User: What surface does this minibinder cover on its target, the bacterial quinol monooxygenase YgiN?

Target: MIIVSGHLRVHPHDRDRFLELSRPAVSAARTTAGSHDFAVSADPVDDDRVNIYERWADRDTLEAFRGDGPSDDIAALIANAEIQEFTTVPSDARG

Starting binder: SFSYEDLDEDGRELAEIFRRAFQRWAERIIAENPDPEEAERKIRELARQFNLMFRIFMSARLAEQARRAQQ

Modelled complex:
Amino acid sequence: MIIVSGHLRVHPHDRDRFLELSRPAVSAARTTAGSHDFAVSADPVDDDRVNIYERWADRDTLEAFRGDGPSDDIAALIANAEIQEFTTVPSDARG
Amino acid sequence: SFSYEDLDEDGRELAEIFRRAFQRWAERIIAENPDPEEAERKIRELARQFNLMFRIFMSARLAEQARRAQQ
Repeated sequence: MIIVSGHLRVHPHDRDRFLELSRPAVSAARTTAGSHDFAVSADPVDDDRVNIYERWADRDTLEAFRGDGPSDDIAALIANAEIQEFTTVPSDARG
Repeated sequence: SFSYEDLDEDGRELAEIFRRAFQRWAERIIAENPDPEEAERKIRELARQFNLMFRIFMSARLAEQARRAQQ
């Protein structure tokens, strides 16, 4: 049995839309053989937080669900955006 | 294969939500970690986790999009 427990932080203005757009992933996960639970939920305290809980029969079923997914093109898009934004945020802005 | 051009309007909107979320969270890591090497390490781990979630959510959207096109 594998448990995945974590969260995503989204922009607060995006959270409701993110939850709406996440429904196909939740439905697909819940109908997958070996999936025991898959939950994507708004956090009751933090308005930028989405809680994620997964429970799978074994690592093989979890890895099969995670699959190949989208191509590296989209992963590169996220990484490129991070590189640009990371270089523009002053590290001394923290106290 | 899957690319940004294959997404419908909702799929592109979800991709933008992920991009904004990653950027915002990375900025928070920088603010909370004065050591640049620690911040970079945590951001690299964050990127890995985001890529995994991004692949799962976007693949499910493409499958939904394809089912709608067949009906």

Expert: Its two helices cover a largely hydrophobic surface that includes the target's Leu8, Phe18, Leu21, Ile74 and Ile78, bordered by the charged Asp14, Arg17 and Asp48. Nothing here has been made or tested; all structures and binding effects are predictions.

User: Would E45Q with Q49S be a predicted step backward?

Expert: No, more like standing still. Both positions lie in the binder's second helix, and neither has steady target contact before or after. The starting design remains the baseline.

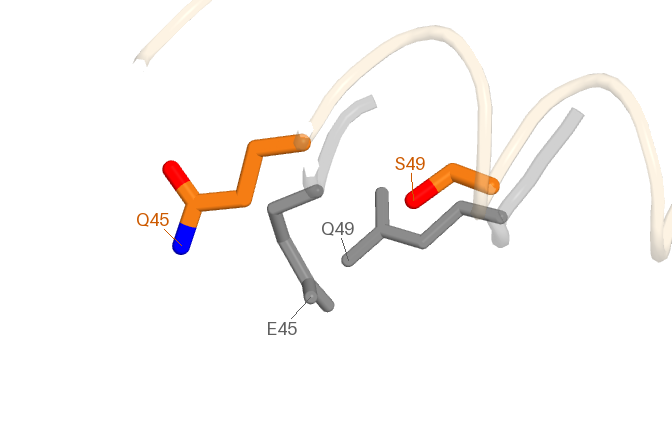
E45Q and Q49S, with no target residue near enough to draw; close-ups show old side chains in gray, new ones in orange and target residues in blue. In every panel, a dashed line is a polar contact in that particular model; the text goes by what most predictions agree on, which may be fewer bonds.

User: Is L14V with E32Q predicted to gain affinity?

Expert: No, predicted affinity falls, so neither is kept. In the binder's first helix, Leu14 rests against the target's Phe18 and Leu21, while the shorter valine reaches only Leu21. Binder position 32 makes no lasting contact either way, so valine is the likelier cause.

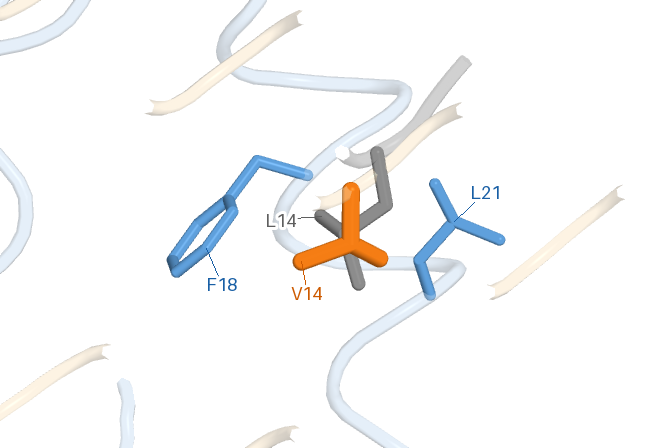
L14V beside the target's Phe18 and Leu21.

User: Would you expect R24Y, F50I and N51M to loosen the binder's hold?

Expert: No, they tighten the modelled hold, and this mutant becomes the baseline. Binder Tyr24 trades arginine's salt bridge to target Asp48 for a hydrogen bond, keeps contact with His11 and adds Val10 and Pro12. Binder Met51 nestles against the target's Pro70, Ala75 and Ile78, where asparagine only grazed Ala75. Binder Ile50 makes less contact with target Leu8 than phenylalanine did. Extra hydrophobic burial plausibly explains the gain, but no single substitution can be credited.

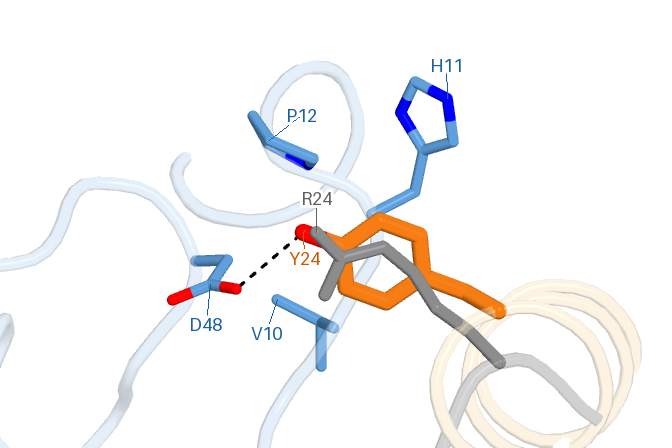
R24Y with the target's Val10, His11, Pro12 and Asp48.

User: Rate the prediction for F57S with A60V: helps, hurts or neutral?

Expert: Hurts, badly, and both are dropped. Binder Phe57 fills a pocket lined by the target's Phe18, Ser22, Ala25, Val40 and Ile52; serine merely brushes Phe18. Binder Val60 adds target Ala28 to alanine's contacts with Ala25 and Phe65. The emptied pocket is the probable cause, though valine may also crowd the site.

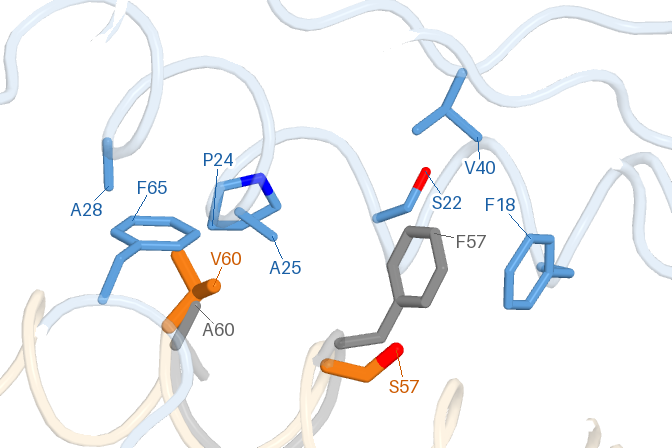
F57S and A60V among the target's Phe18, Ser22, Ala25, Ala28, Val40 and Phe65.

User: Would A60G alone set predicted binding back?

Expert: No, it is a predicted step forward and joins the baseline. Without alanine's methyl group, binder position 60 only skims the target's Ala25 and Phe65. The contacts don't explain the gain; perhaps glycine lets the second helix settle more comfortably in a tight spot.

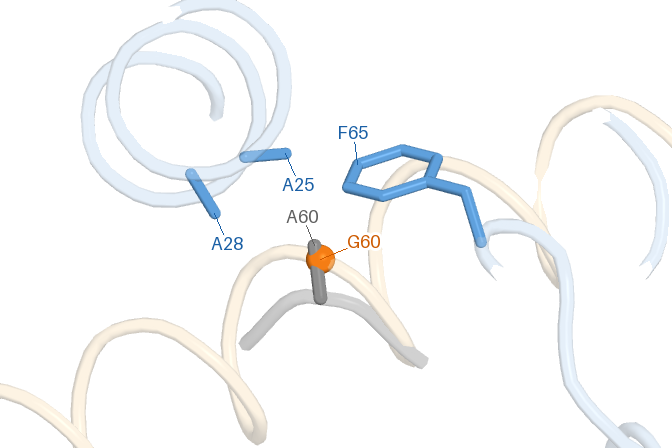
A60G facing the target's Ala25, Ala28 and Phe65.

User: Do E16D, R44V and R61K raise computed affinity?

Expert: No, computed affinity is about the same, so the baseline stays. Binder positions 16 and 44 have little or no target contact. Binder Lys61 loses arginine's hydrogen bond to the backbone of target Leu21 but still lies against Pro24, suggesting that bond is dispensable.

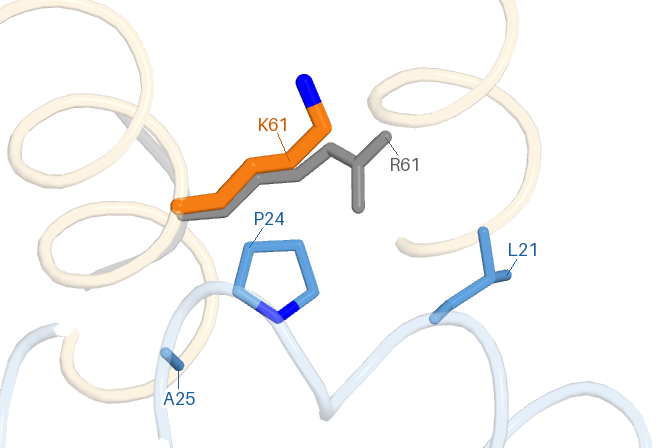
R61K near the target's Leu21, Pro24 and Ala25.

User: Would you expect F22I, F54Y and S59P to weaken the grip?

Expert: Yes, the predicted grip loosens, and none is kept. Binder Ile22 touches target Ile78 instead of Ala79 and Glu82, while binder Tyr54 loses Ile78. Binder Pro59 gives up serine's hydrogen bond to the backbone of target Arg66, and proline can also distort a helix. Any of these could contribute.

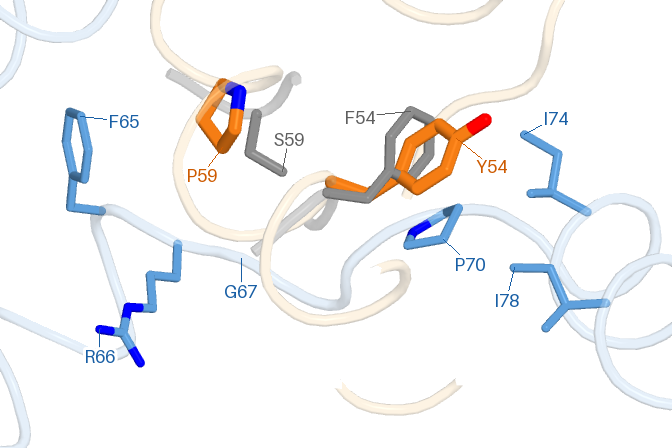
F54Y and S59P with the target's Phe65, Arg66, Gly67, Pro70, Ile74 and Ile78.

User: How do L14V, F18L and M51Q rate in the predictions?

Expert: They hurt severely and are discarded. Binder Val14 again loses target Phe18. The binder's own residue 18, now leucine, no longer reaches target Leu8 or Ile78, and the polar binder Gln51 retains only target Ala75. Thinning several hydrophobic contacts at once probably accounts for the large drop.

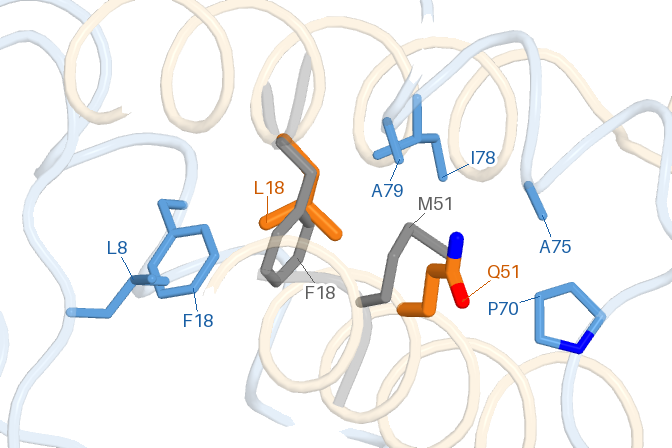
F18L and M51Q with the target's Leu8, Phe18, Pro70, Ala75, Ile78 and Ala79.

User: Would E40D be a step backward in the model?

Expert: No, predicted binding stands still, as does the baseline. Binder position 40, in the second helix, keeps its negative charge and has no persistent target contact with either side chain.

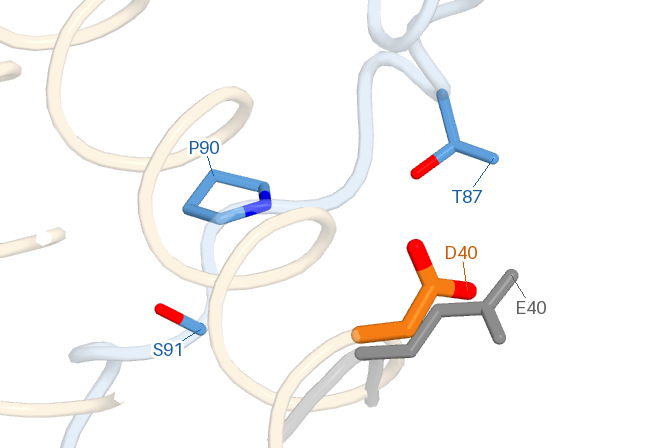
E40D with the target's Thr87, Pro90 and Ser91.

User: Are F54Y and R61W a predicted gain in affinity?

Expert: No, they reduce predicted affinity and are left out. Binder Tyr54 keeps the target's Pro70, Ile74 and Ile78 this time, but brings a hydroxyl to a nonpolar patch. Binder Trp61 retains target Pro24 and loses the bond to Leu21. Lysine lost that bond without evident cost, so tryptophan's bulk or missing charge, or tyrosine's hydroxyl, seems more suspect.

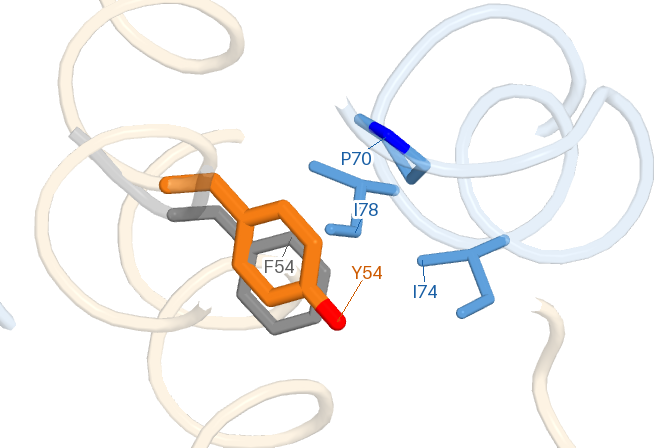
F54Y against the target's Pro70, Ile74 and Ile78.

User: Should D10I, I56V and E64R be expected to loosen the hold?

Expert: Yes, the computed hold loosens, so the baseline stands. Binder Asp10 forms a salt bridge with target Arg17 and leans on Leu21; isoleucine hardly reaches either. Binder Val56 still meets target Phe38 and Arg66, and binder Arg64 still meets target Pro24 and Ser27. The lost salt bridge is the leading suspect, though it isn't isolated.

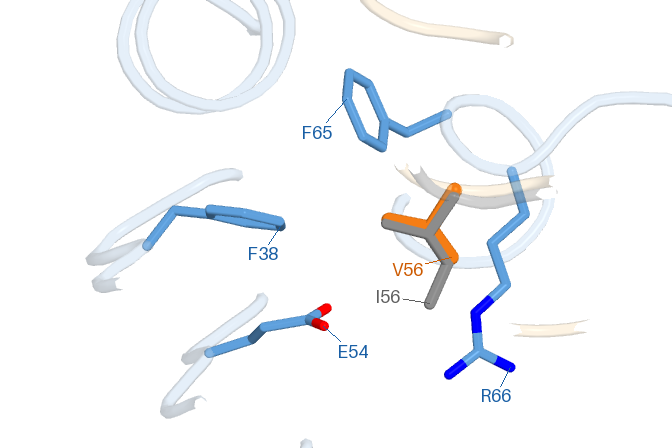
I56V near the target's Phe38, Glu54, Phe65 and Arg66.

User: Rate the modelled effect of S3Q with S59N.

Expert: It helps, and both enter the baseline. Binder Asn59 preserves serine's hydrogen bond to the backbone of target Arg66 and adds one to the backbone of Asp68. Position 3, in the binder's opening loop, touches the target only lightly before and after. The longer amide's grip on the target loop is the likelier reason, although the two come together.

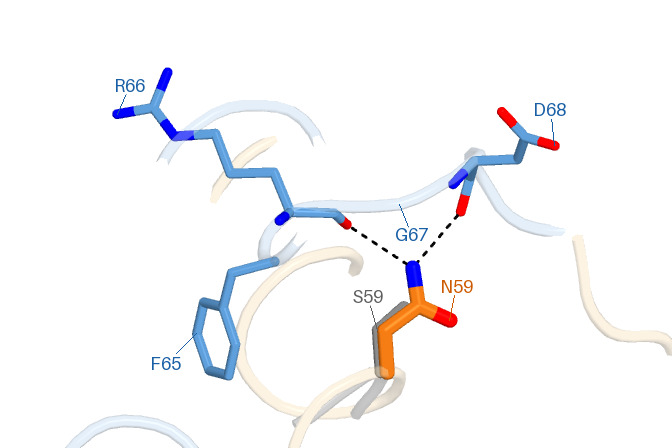
S59N alongside the target's Phe65, Arg66, Gly67 and Asp68.

User: Would Q49S with R61Y be a predicted setback?

Expert: Yes, predicted binding worsens, and neither is carried forward. Binder position 49 stays without steady contact. Binder Tyr61, like tryptophan, keeps target Pro24 but loses the bond to Leu21. This position seems to prefer a flexible, positive side chain to a ring.

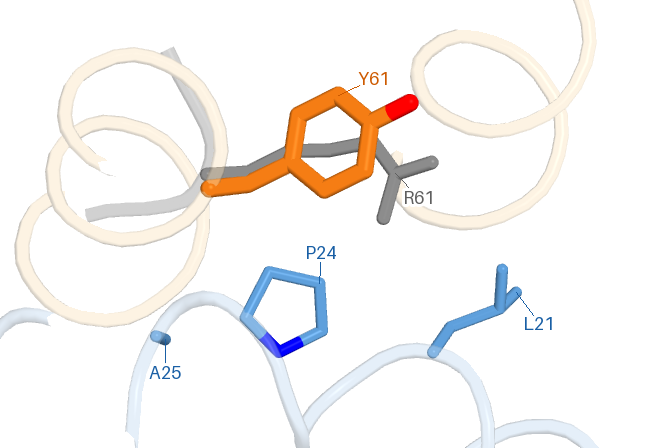
R61Y near the target's Leu21, Pro24 and Ala25.

User: Is M53I with A63R computed to improve affinity?

Expert: No, computed affinity is essentially unchanged, and so is the baseline. Binder Ile53 keeps target Leu8 but loses Ile52. Binder Arg63, where alanine had no regular contact, hydrogen-bonds to the backbone of target Ala64 and Phe65. The effects may cancel, or both may be small.

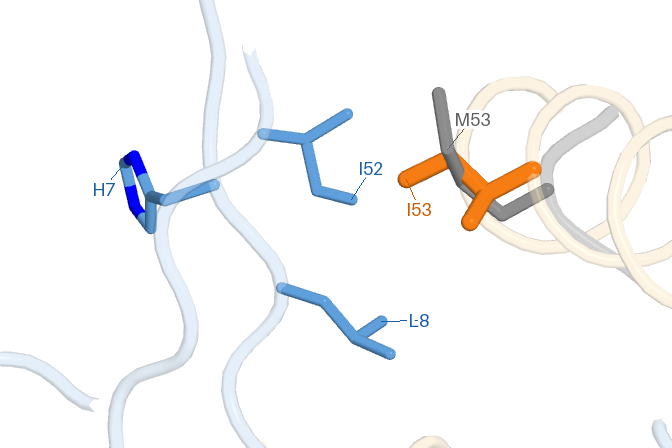
M53I with the target's His7, Leu8 and Ile52.

User: Would you expect Q49S alone to loosen the hold?

Expert: No, the predicted hold is about the same, and the baseline stays. Neither side chain engages the target steadily. This points to R61Y as the cause of the earlier pair's loss.

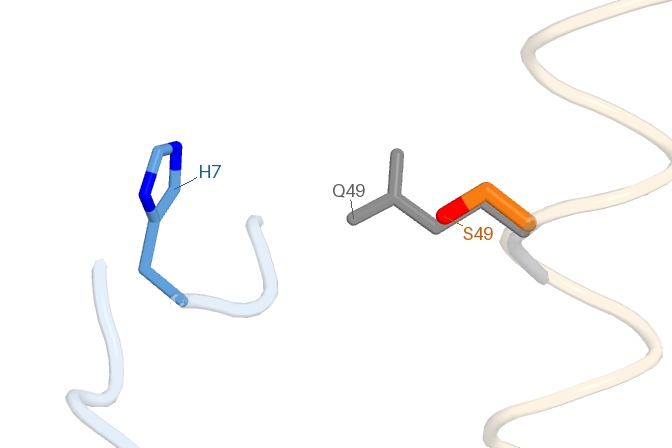
Q49S near the target's His7.

User: Is Q49S with I56T predicted to help, hurt or be neutral?

Expert: Neutral, so neither is adopted. Binder Ser49 again makes no lasting contact, and binder Thr56 meets target Phe38 and Phe65 in place of Arg66. A smaller, more polar branched residue appears to be tolerated here.

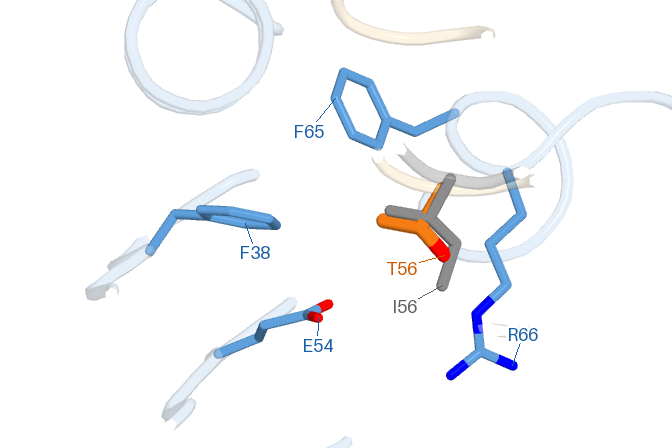
I56T near the target's Phe38, Glu54, Phe65 and Arg66.

User: Which design comes out best overall?

Expert: The one carrying S3Q, R24Y, F50I, N51M, S59N and A60G. It is predicted to bind far better than the start, with a confidently modelled interface.

Its sequence: SFQYEDLDEDGRELAEIFRRAFQYWAERIIAENPDPEEAERKIRELARQIMLMFRIFMNGRLAEQARRAQQ

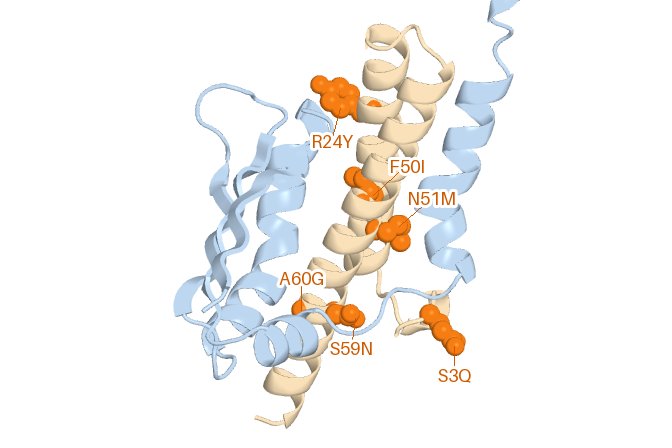
The final complex, with the target pale blue, the binder pale orange and side chains that differ from the start as orange spheres.

User: What does this target want from a binder?

Expert: The predictions favor a well-filled hydrophobic center: binder Leu14, Phe18 and Phe57 around the target's Phe18, and binder Met51 and Phe54 against the target's Pro70 and Ile78. At the edges, they favor binder Asp10 opposite target Arg17, Tyr24 bonding to target Asp48, and Asn59 bonding to the target's loop backbone. Most of these preferences are inferred from combined substitutions.

They also favor glycine at binder position 60 and arginine or lysine at 61, while positions 40 and 49 tolerate the modest changes tried. They argue against shrinking the central hydrophobic residues, adding polar groups at 51 or 54, and placing proline at 59 or an aromatic ring at 61.